# Substitutions in an antibody Fv against a bacterial DUF3010 domain-containing protein

Target, the DUF3010 domain-containing protein: MPKVCGIELKGSEAILAIIDADGNGQQYINIEPRKIKIGDDESTNAVLSFYESFKSYVTNNHIEVVVVKKRKKNGSMSGGGVSFKLEALIQLNGTAEVVFVSGQGIAASHKKDNFELPEGINKYQEAAFMSACLYLRKNKGALYL

Starting antibody, numbered sequentially along each chain: VH: QVQLVQSGAEVKKPGASVKVSCKASGYTFTDYRMHWVRQAPGQGLEYMGWINPGSGRTNYAQKFQGRVTMTRDTSISTVYMEVRRLRSDDTAVYYCATALGTERVWGQGTLVTVSS VL: DIVMTQSPSSLSASVGDRVTITCRASQNIKNDLHWYQHEPGKAPKLLIYAASNLAGGVTSRFSGSGSGTDFTLTISTLQPEDFATYYCLQVYNSISTFGGGTKVDIK

All structures and binding effects here are computed predictions, not experimental measurements.

## Heavy-chain R57F

Is heavy-chain R to F at position 57 tolerated without loss of affinity?

Prediction: Yes, and predicted affinity even improves greatly. In CDR-H2, R57 hydrogen-bonds to the backbone of target T95 and lies against E97. F57 gives up that bond and rests on target A96 and E97, suggesting that a flat ring suits this surface better than a flexible charged chain. Heavy-chain N52 and S55 also add contacts with target E97, and heavy-chain H35 bonds to the backbone of target L143. This mutant becomes the running best.

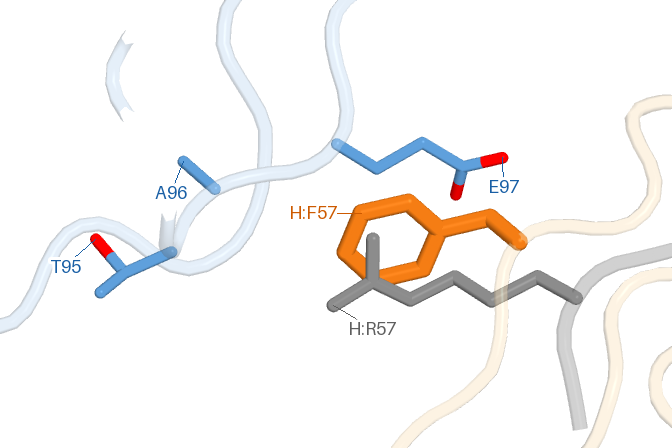
Heavy-chain R57F, with the old side chain gray, the new one orange, and target T95, A96 and E97 blue. Throughout, dashed lines are the polar contacts of just the one model drawn; some don't hold up in repeat predictions, and the text doesn't count them.

## Heavy-chain Y32Q; light-chain K30V, N31K, V91A

Should I worry about combining heavy-chain Y to Q at position 32 with light-chain K to V at 30, N to K at 31 and V to A at 91?

Prediction: Yes, binding is predicted to worsen. Light-chain V30 meets the target's D22–N24 loop but cannot keep lysine's salt bridge to D20. Light-chain K31 stays peripheral, and A91 keeps valine's contacts. Heavy-chain Q32 only grazes target A142, while heavy-chain R33 and G101 lose their backbone bonds to target A142 and G141. Any of these losses may contribute, and the running best stands.

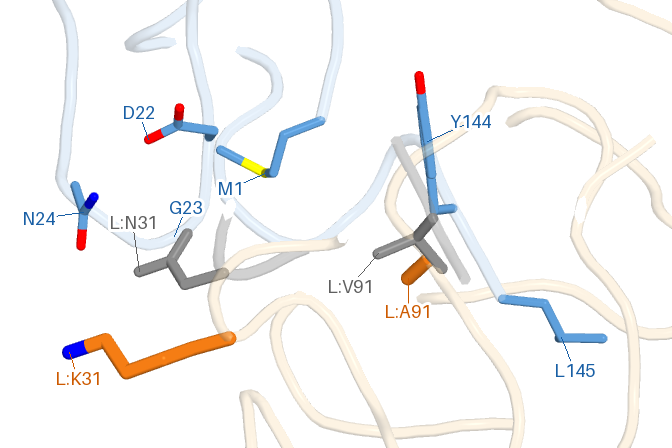
Light-chain V91A and N31K with target M1, D22–N24, Y144 and L145.

## Light-chain N93I, S94Y

Assume light-chain N to I at position 93 and S to Y at 94 are introduced. Does binding drop?

Prediction: No, it is predicted to rise. In CDR-L3, N93 hardly reaches the target and S94 rests on target E64. Now I93 lies against target H62 and E64, while Y94 covers H62–E64 and T95. Y94 also hydrogen-bonds to the target's I63 backbone and, through its own backbone, to E64 and Y144. The broader contact probably helps, and both substitutions join the running best.

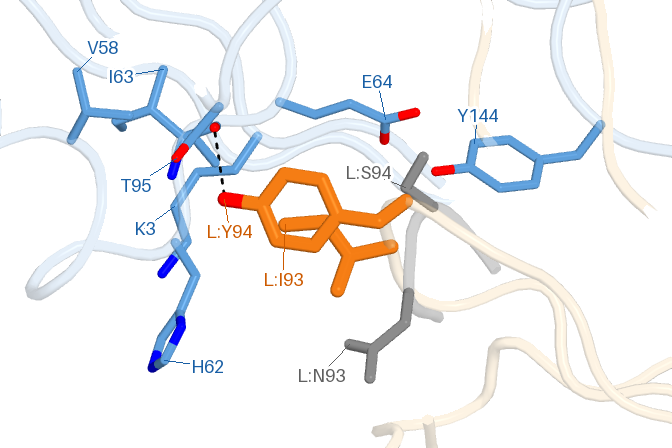
Light-chain N93I and S94Y with target H62–E64, T95 and Y144.

## Heavy-chain G101T; light-chain Y94L

Are heavy-chain G to T at position 101 and light-chain Y to L at 94 tolerated?

Prediction: No, modelled affinity falls sharply. In CDR-H3, T101 loses glycine's backbone bond to target G141, perhaps because the loop needs glycine's flexibility. Light-chain L94 holds target E64 and Y144 but gives up H62, I63 and T95. Heavy-chain R33 and H35 also lose bonds to target A142 and L143. Neither substitution is kept.

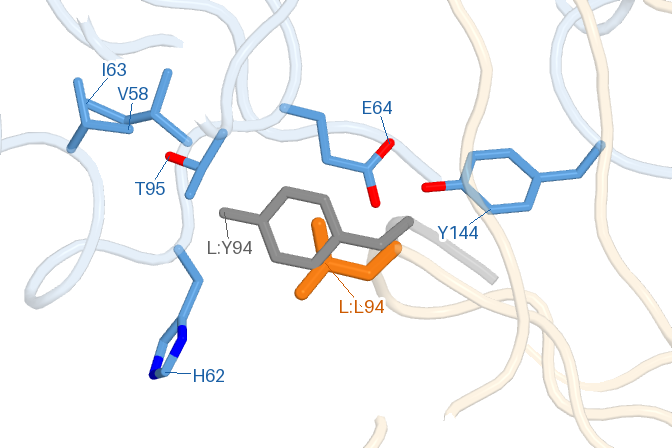
Light-chain Y94L with target H62–E64, T95 and Y144.

## Heavy-chain Y32Q; light-chain Y94F

I'm worried that heavy-chain Y to Q at position 32 and light-chain Y to F at 94 might wreck binding. Should I be?

Prediction: No, they seem to leave predicted binding alone. Heavy-chain Q32 still rests on target A142. Light-chain F94 covers target H62–E64, though the T95 contact and the bonds to I63 and Y144 disappear. Neither tyrosine appears essential here, and the running best is unchanged.

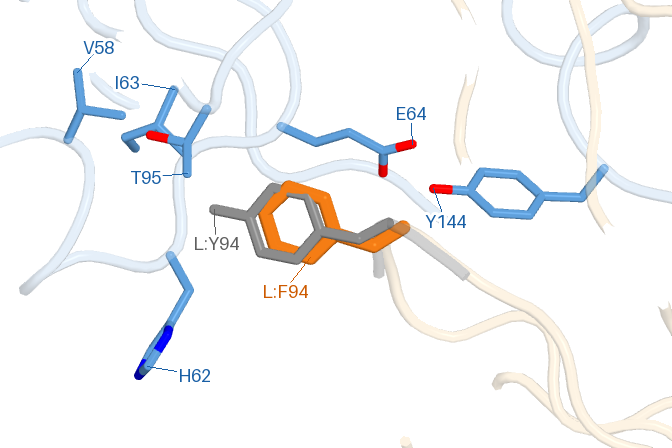
Light-chain Y94F with target H62–E64, T95 and Y144.

## Light-chain D32V, Y92M

Suppose the light chain takes D to V at position 32 and Y to M at 92. Does binding drop?

Prediction: Yes, it is predicted to drop steeply. In CDR-L1, V32 keeps aspartate's contact with target M1 and adds D22. In CDR-L3, however, M92 loses the backbone bond to target M1. Heavy-chain R33 gains a salt bridge to target E97 but loses its bond to A142. A disturbed hold on both target ends may outweigh the gains. The running best stands.

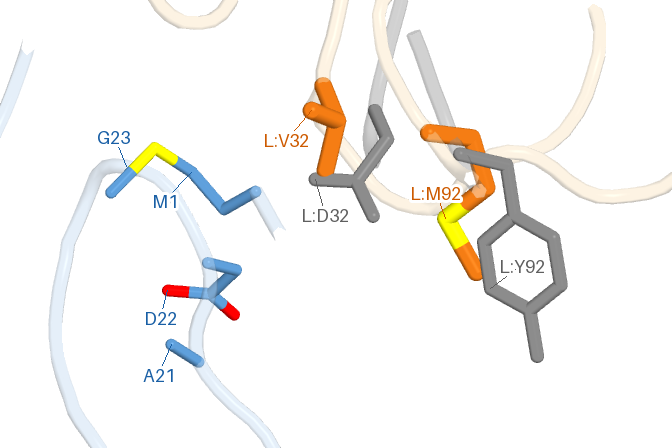
Light-chain D32V and Y92M with target M1 and A21–G23.

## Heavy-chain D31T, G101A; light-chain D32H, V91Y

Does affinity survive heavy-chain D to T at position 31 and G to A at 101, with light-chain D to H at 32 and V to Y at 91?

Prediction: No, a large loss is predicted. Heavy-chain T31 loses an already faint contact, and A101 loses the bond to target G141. Light-chain H32 and Y91 both let go of target M1, possibly because the rings are too bulky there. Heavy-chain R33 also loses its links to target E64 and A142. Nothing carries forward.

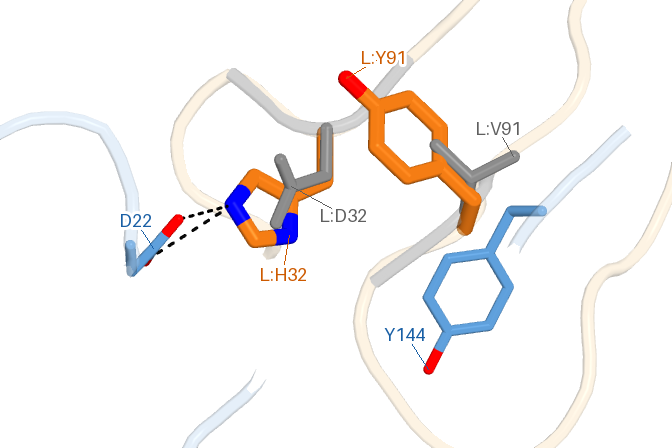
Light-chain D32H and V91Y with target D22 and Y144, the old binder laid onto the new pose.

## Heavy-chain N52S; light-chain K30R, I93R, Y94I

Is there cause for worry in heavy-chain N to S at position 52, with light-chain K to R at 30, I to R at 93 and Y to I at 94?

Prediction: No, they are expected to enhance binding. Light-chain R30 keeps the salt bridge to target D20, bonds to the A21 backbone and touches D22. Light-chain R93 leaves target H62 and E64 to pair with D20 too, despite lying against the positive K3. Light-chain I94 covers less than tyrosine but retains target E64 and Y144, and heavy-chain S52 still bonds to target E97. Better pairing with the acidic patch is a plausible cause, though no substitution is isolated. All four enter the running best.

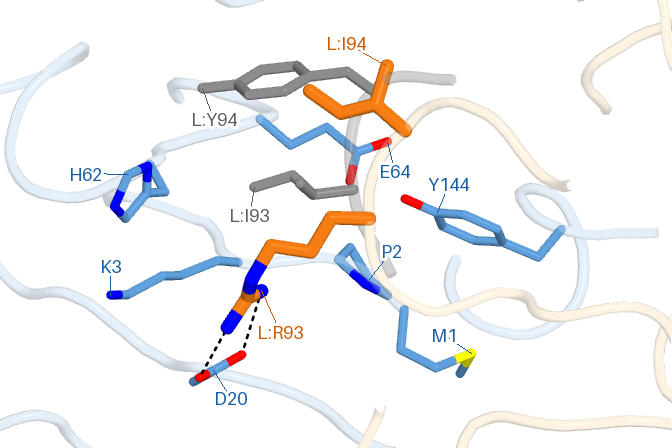
Light-chain I93R and Y94I with target K3, D20, H62, E64 and Y144.

## Heavy-chain S52N; light-chain N53S, R93N, I94S

Assume heavy-chain S to N at position 52, with light-chain N to S at 53, R to N at 93 and I to S at 94. Does binding fall?

Prediction: Yes, a large fall is predicted. Light-chain N93 loses the salt bridge to target D20, S94 loses the backbone bond to target Y144, and S53 loses a faint contact with target N24. Heavy-chain N52 adds contact with target E97, apparently too little to compensate. The running best stays.

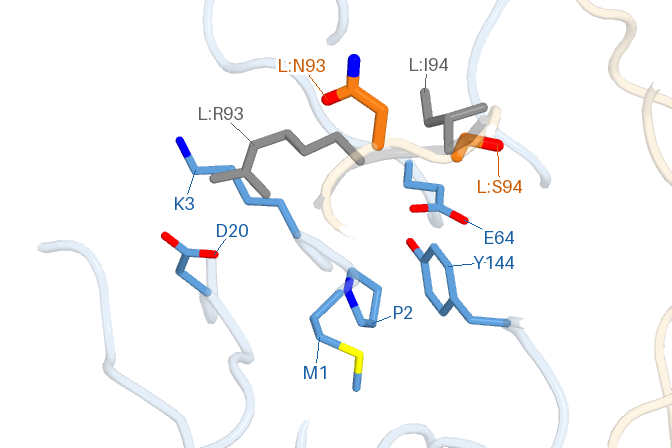
Light-chain R93N and I94S with target K3, D20, E64 and Y144.

## Heavy-chain S55F; light-chain N31S, R93F, I94F

Is heavy-chain S to F at position 55 tolerated alongside light-chain N to S at 31, R to F at 93 and I to F at 94?

Prediction: No, computed affinity is much lower. Phenylalanine cannot replace heavy-chain S55's hydrogen bond to target E97 or light-chain R93's salt bridge to target D20. Light-chain F93 and F94 settle on target H62, E64 and T95, while light-chain S31 loses a marginal contact. Heavy-chain R33 also loses its links to target E64 and A142. The added rings seem a poor trade for these polar contacts, and the mutant is dropped.

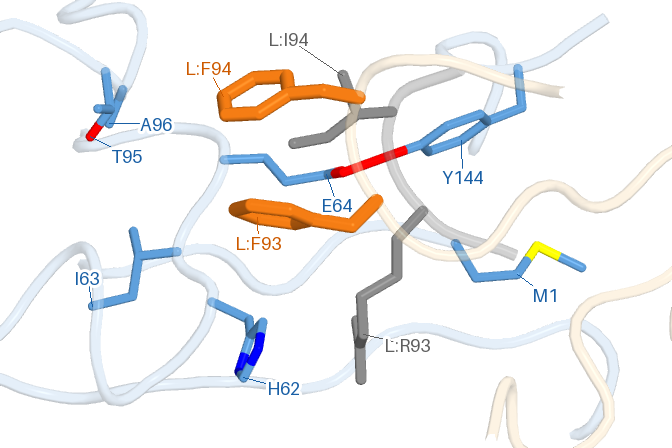
Light-chain R93F and I94F with target H62–E64, T95 and Y144.

## Heavy-chain D31E, Y32R

Should I fear for binding with heavy-chain D to E at position 31 and Y to R at 32?

Prediction: No, modelled binding is about the same. In CDR-H1, E31 only brushes target N139 and A142, as aspartate does, and R32 takes tyrosine's place against target A142. This edge of the interface appears permissive. The running best is unchanged.

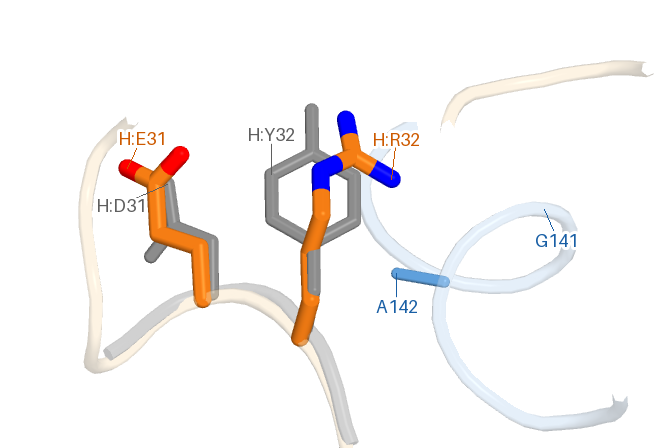
Heavy-chain D31E and Y32R with target G141 and A142.

## Light-chain S96N

Assume light-chain S to N at position 96 is introduced. Does binding drop?

Prediction: Yes, it is predicted to drop. In CDR-L3, S96 grazes target Y144, and the larger N96 grazes both Y144 and L145. These contacts do not explain the decline. The running best keeps serine.

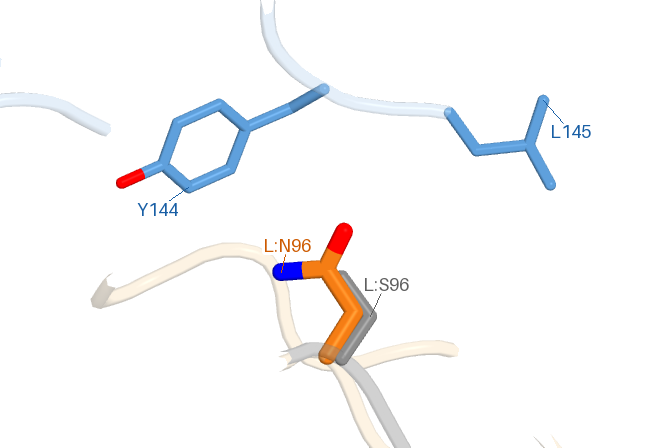
Light-chain S96N with target Y144 and L145.

## Heavy-chain S52N; light-chain L89I, Y92R, I94V

Is heavy-chain S to N at position 52 tolerated with light-chain L to I at 89, Y to R at 92 and I to V at 94?

Prediction: Yes, with predicted affinity essentially unchanged. Light-chain R92 keeps the backbone bond to target M1, adding a salt bridge to D20 and a bond to A21. Heavy-chain N52 adds contact with target E97. However, light-chain I89 scarcely reaches target L145, and light-chain V94 loses the bond to target Y144. Gains and losses may cancel, and the running best stands.

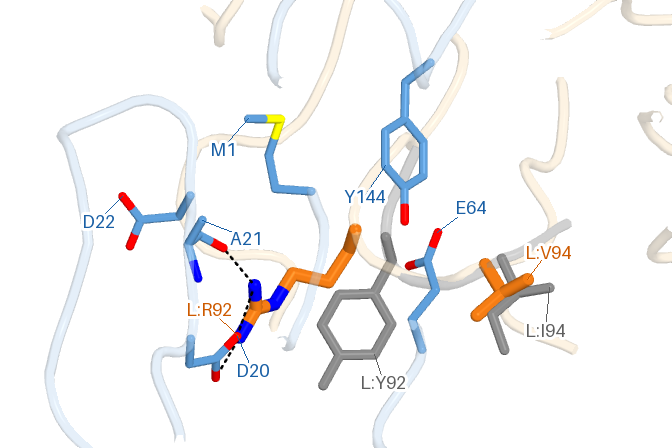
Light-chain Y92R and I94V with target M1, D20–D22, E64 and Y144.

## Heavy-chain R33Y, S52D

I'm worried about heavy-chain R to Y at position 33 and S to D at 52. Should I be?

Prediction: Yes, binding is predicted to worsen greatly. Heavy-chain Y33 hydrogen-bonds to target E97 and Y135 but loses arginine's salt bridge to E64 and bonds to the A142 and L143 backbone. Heavy-chain D52 replaces a hydrogen bond to target E97 with a nearby like charge. Both changes plausibly hurt at this acidic surface, and neither is kept.

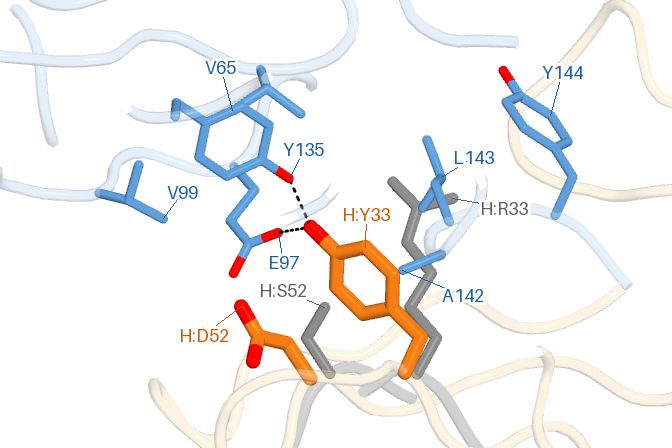
Heavy-chain R33Y and S52D with target E97, Y135, A142 and L143.

## Heavy-chain S55M, G101E; light-chain A50S, L89F

Suppose heavy-chain S to M at position 55 and G to E at 101 accompany light-chain A to S at 50 and L to F at 89. Does binding drop?

Prediction: Yes, a drop is expected. Heavy-chain M55 and E101 lose the hydrogen bonds to target E97 and G141, respectively. Light-chain S50 touches target G23 less than alanine does, while light-chain F89 stays against target L145. Heavy-chain R33 and H35 again lose bonds to the target's tail, which probably contributes. The running best stays.

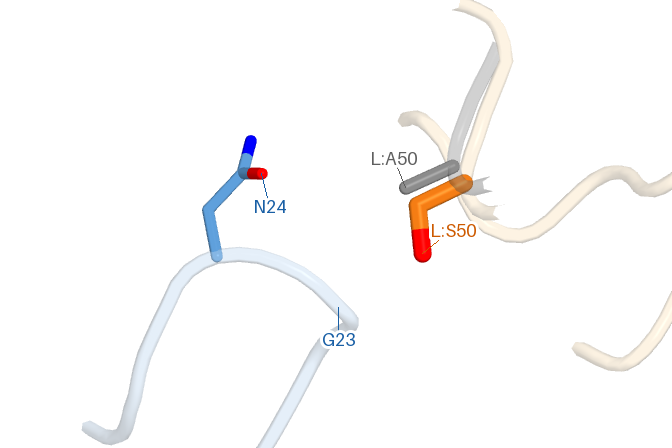
Light-chain A50S with target G23 and N24.

## Which design is best overall?

The eighth mutant is predicted to bind far better than the start, with a confidently modelled interface. It carries heavy-chain S52 and F57 and light-chain R30, R93 and I94.

Its sequence: VH: QVQLVQSGAEVKKPGASVKVSCKASGYTFTDYRMHWVRQAPGQGLEYMGWISPGSGFTNYAQKFQGRVTMTRDTSISTVYMEVRRLRSDDTAVYYCATALGTERVWGQGTLVTVSS VL: DIVMTQSPSSLSASVGDRVTITCRASQNIRNDLHWYQHEPGKAPKLLIYAASNLAGGVTSRFSGSGSGTDFTLTISTLQPEDFATYYCLQVYRIISTFGGGTKVDIK

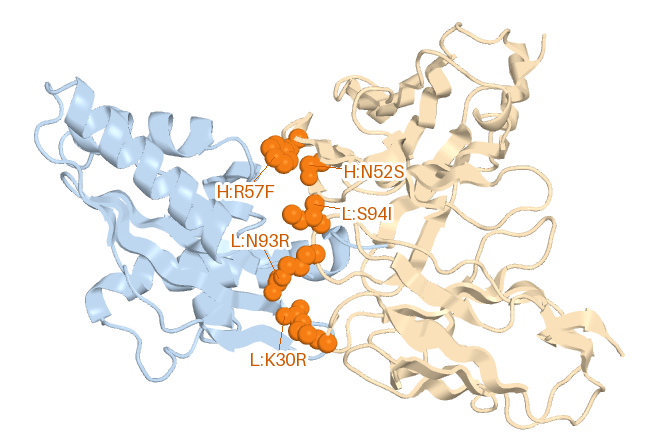
The final complex, with the target pale blue, the binder pale orange and side chains that differ from the start as orange spheres.

## What does this target want from a binder?

The predictions favor holding both ends of the target. Its C-terminal L145 sits among heavy-chain H35, A97, R104 and W106 and light-chain Y36 and L89, while heavy-chain R33 and G101 bond to the preceding backbone. Its N-terminal M1 meets light-chain D32 and the backbone at light-chain 91 and 92.

They also favor complementing the target's acids: arginine at light-chain 30 and 93 for D20, arginine at heavy-chain 33 for E64, and small neutral hydrogen-bond donors at heavy-chain 52 and 55 for E97. Phenylalanine at heavy-chain 57 is the only gain traced to a single substitution. Light-chain 94 accepts several aromatic or branched residues, depending on the accompanying changes, and heavy-chain 31 and 32 appear flexible in what they allow.

The predictions disfavor asparagine at light-chain 96. On the less certain evidence of combined substitutions, they also argue against replacing heavy-chain G101 or R33, putting an acid beside target E97, or losing the backbone bonds to target M1 and A142.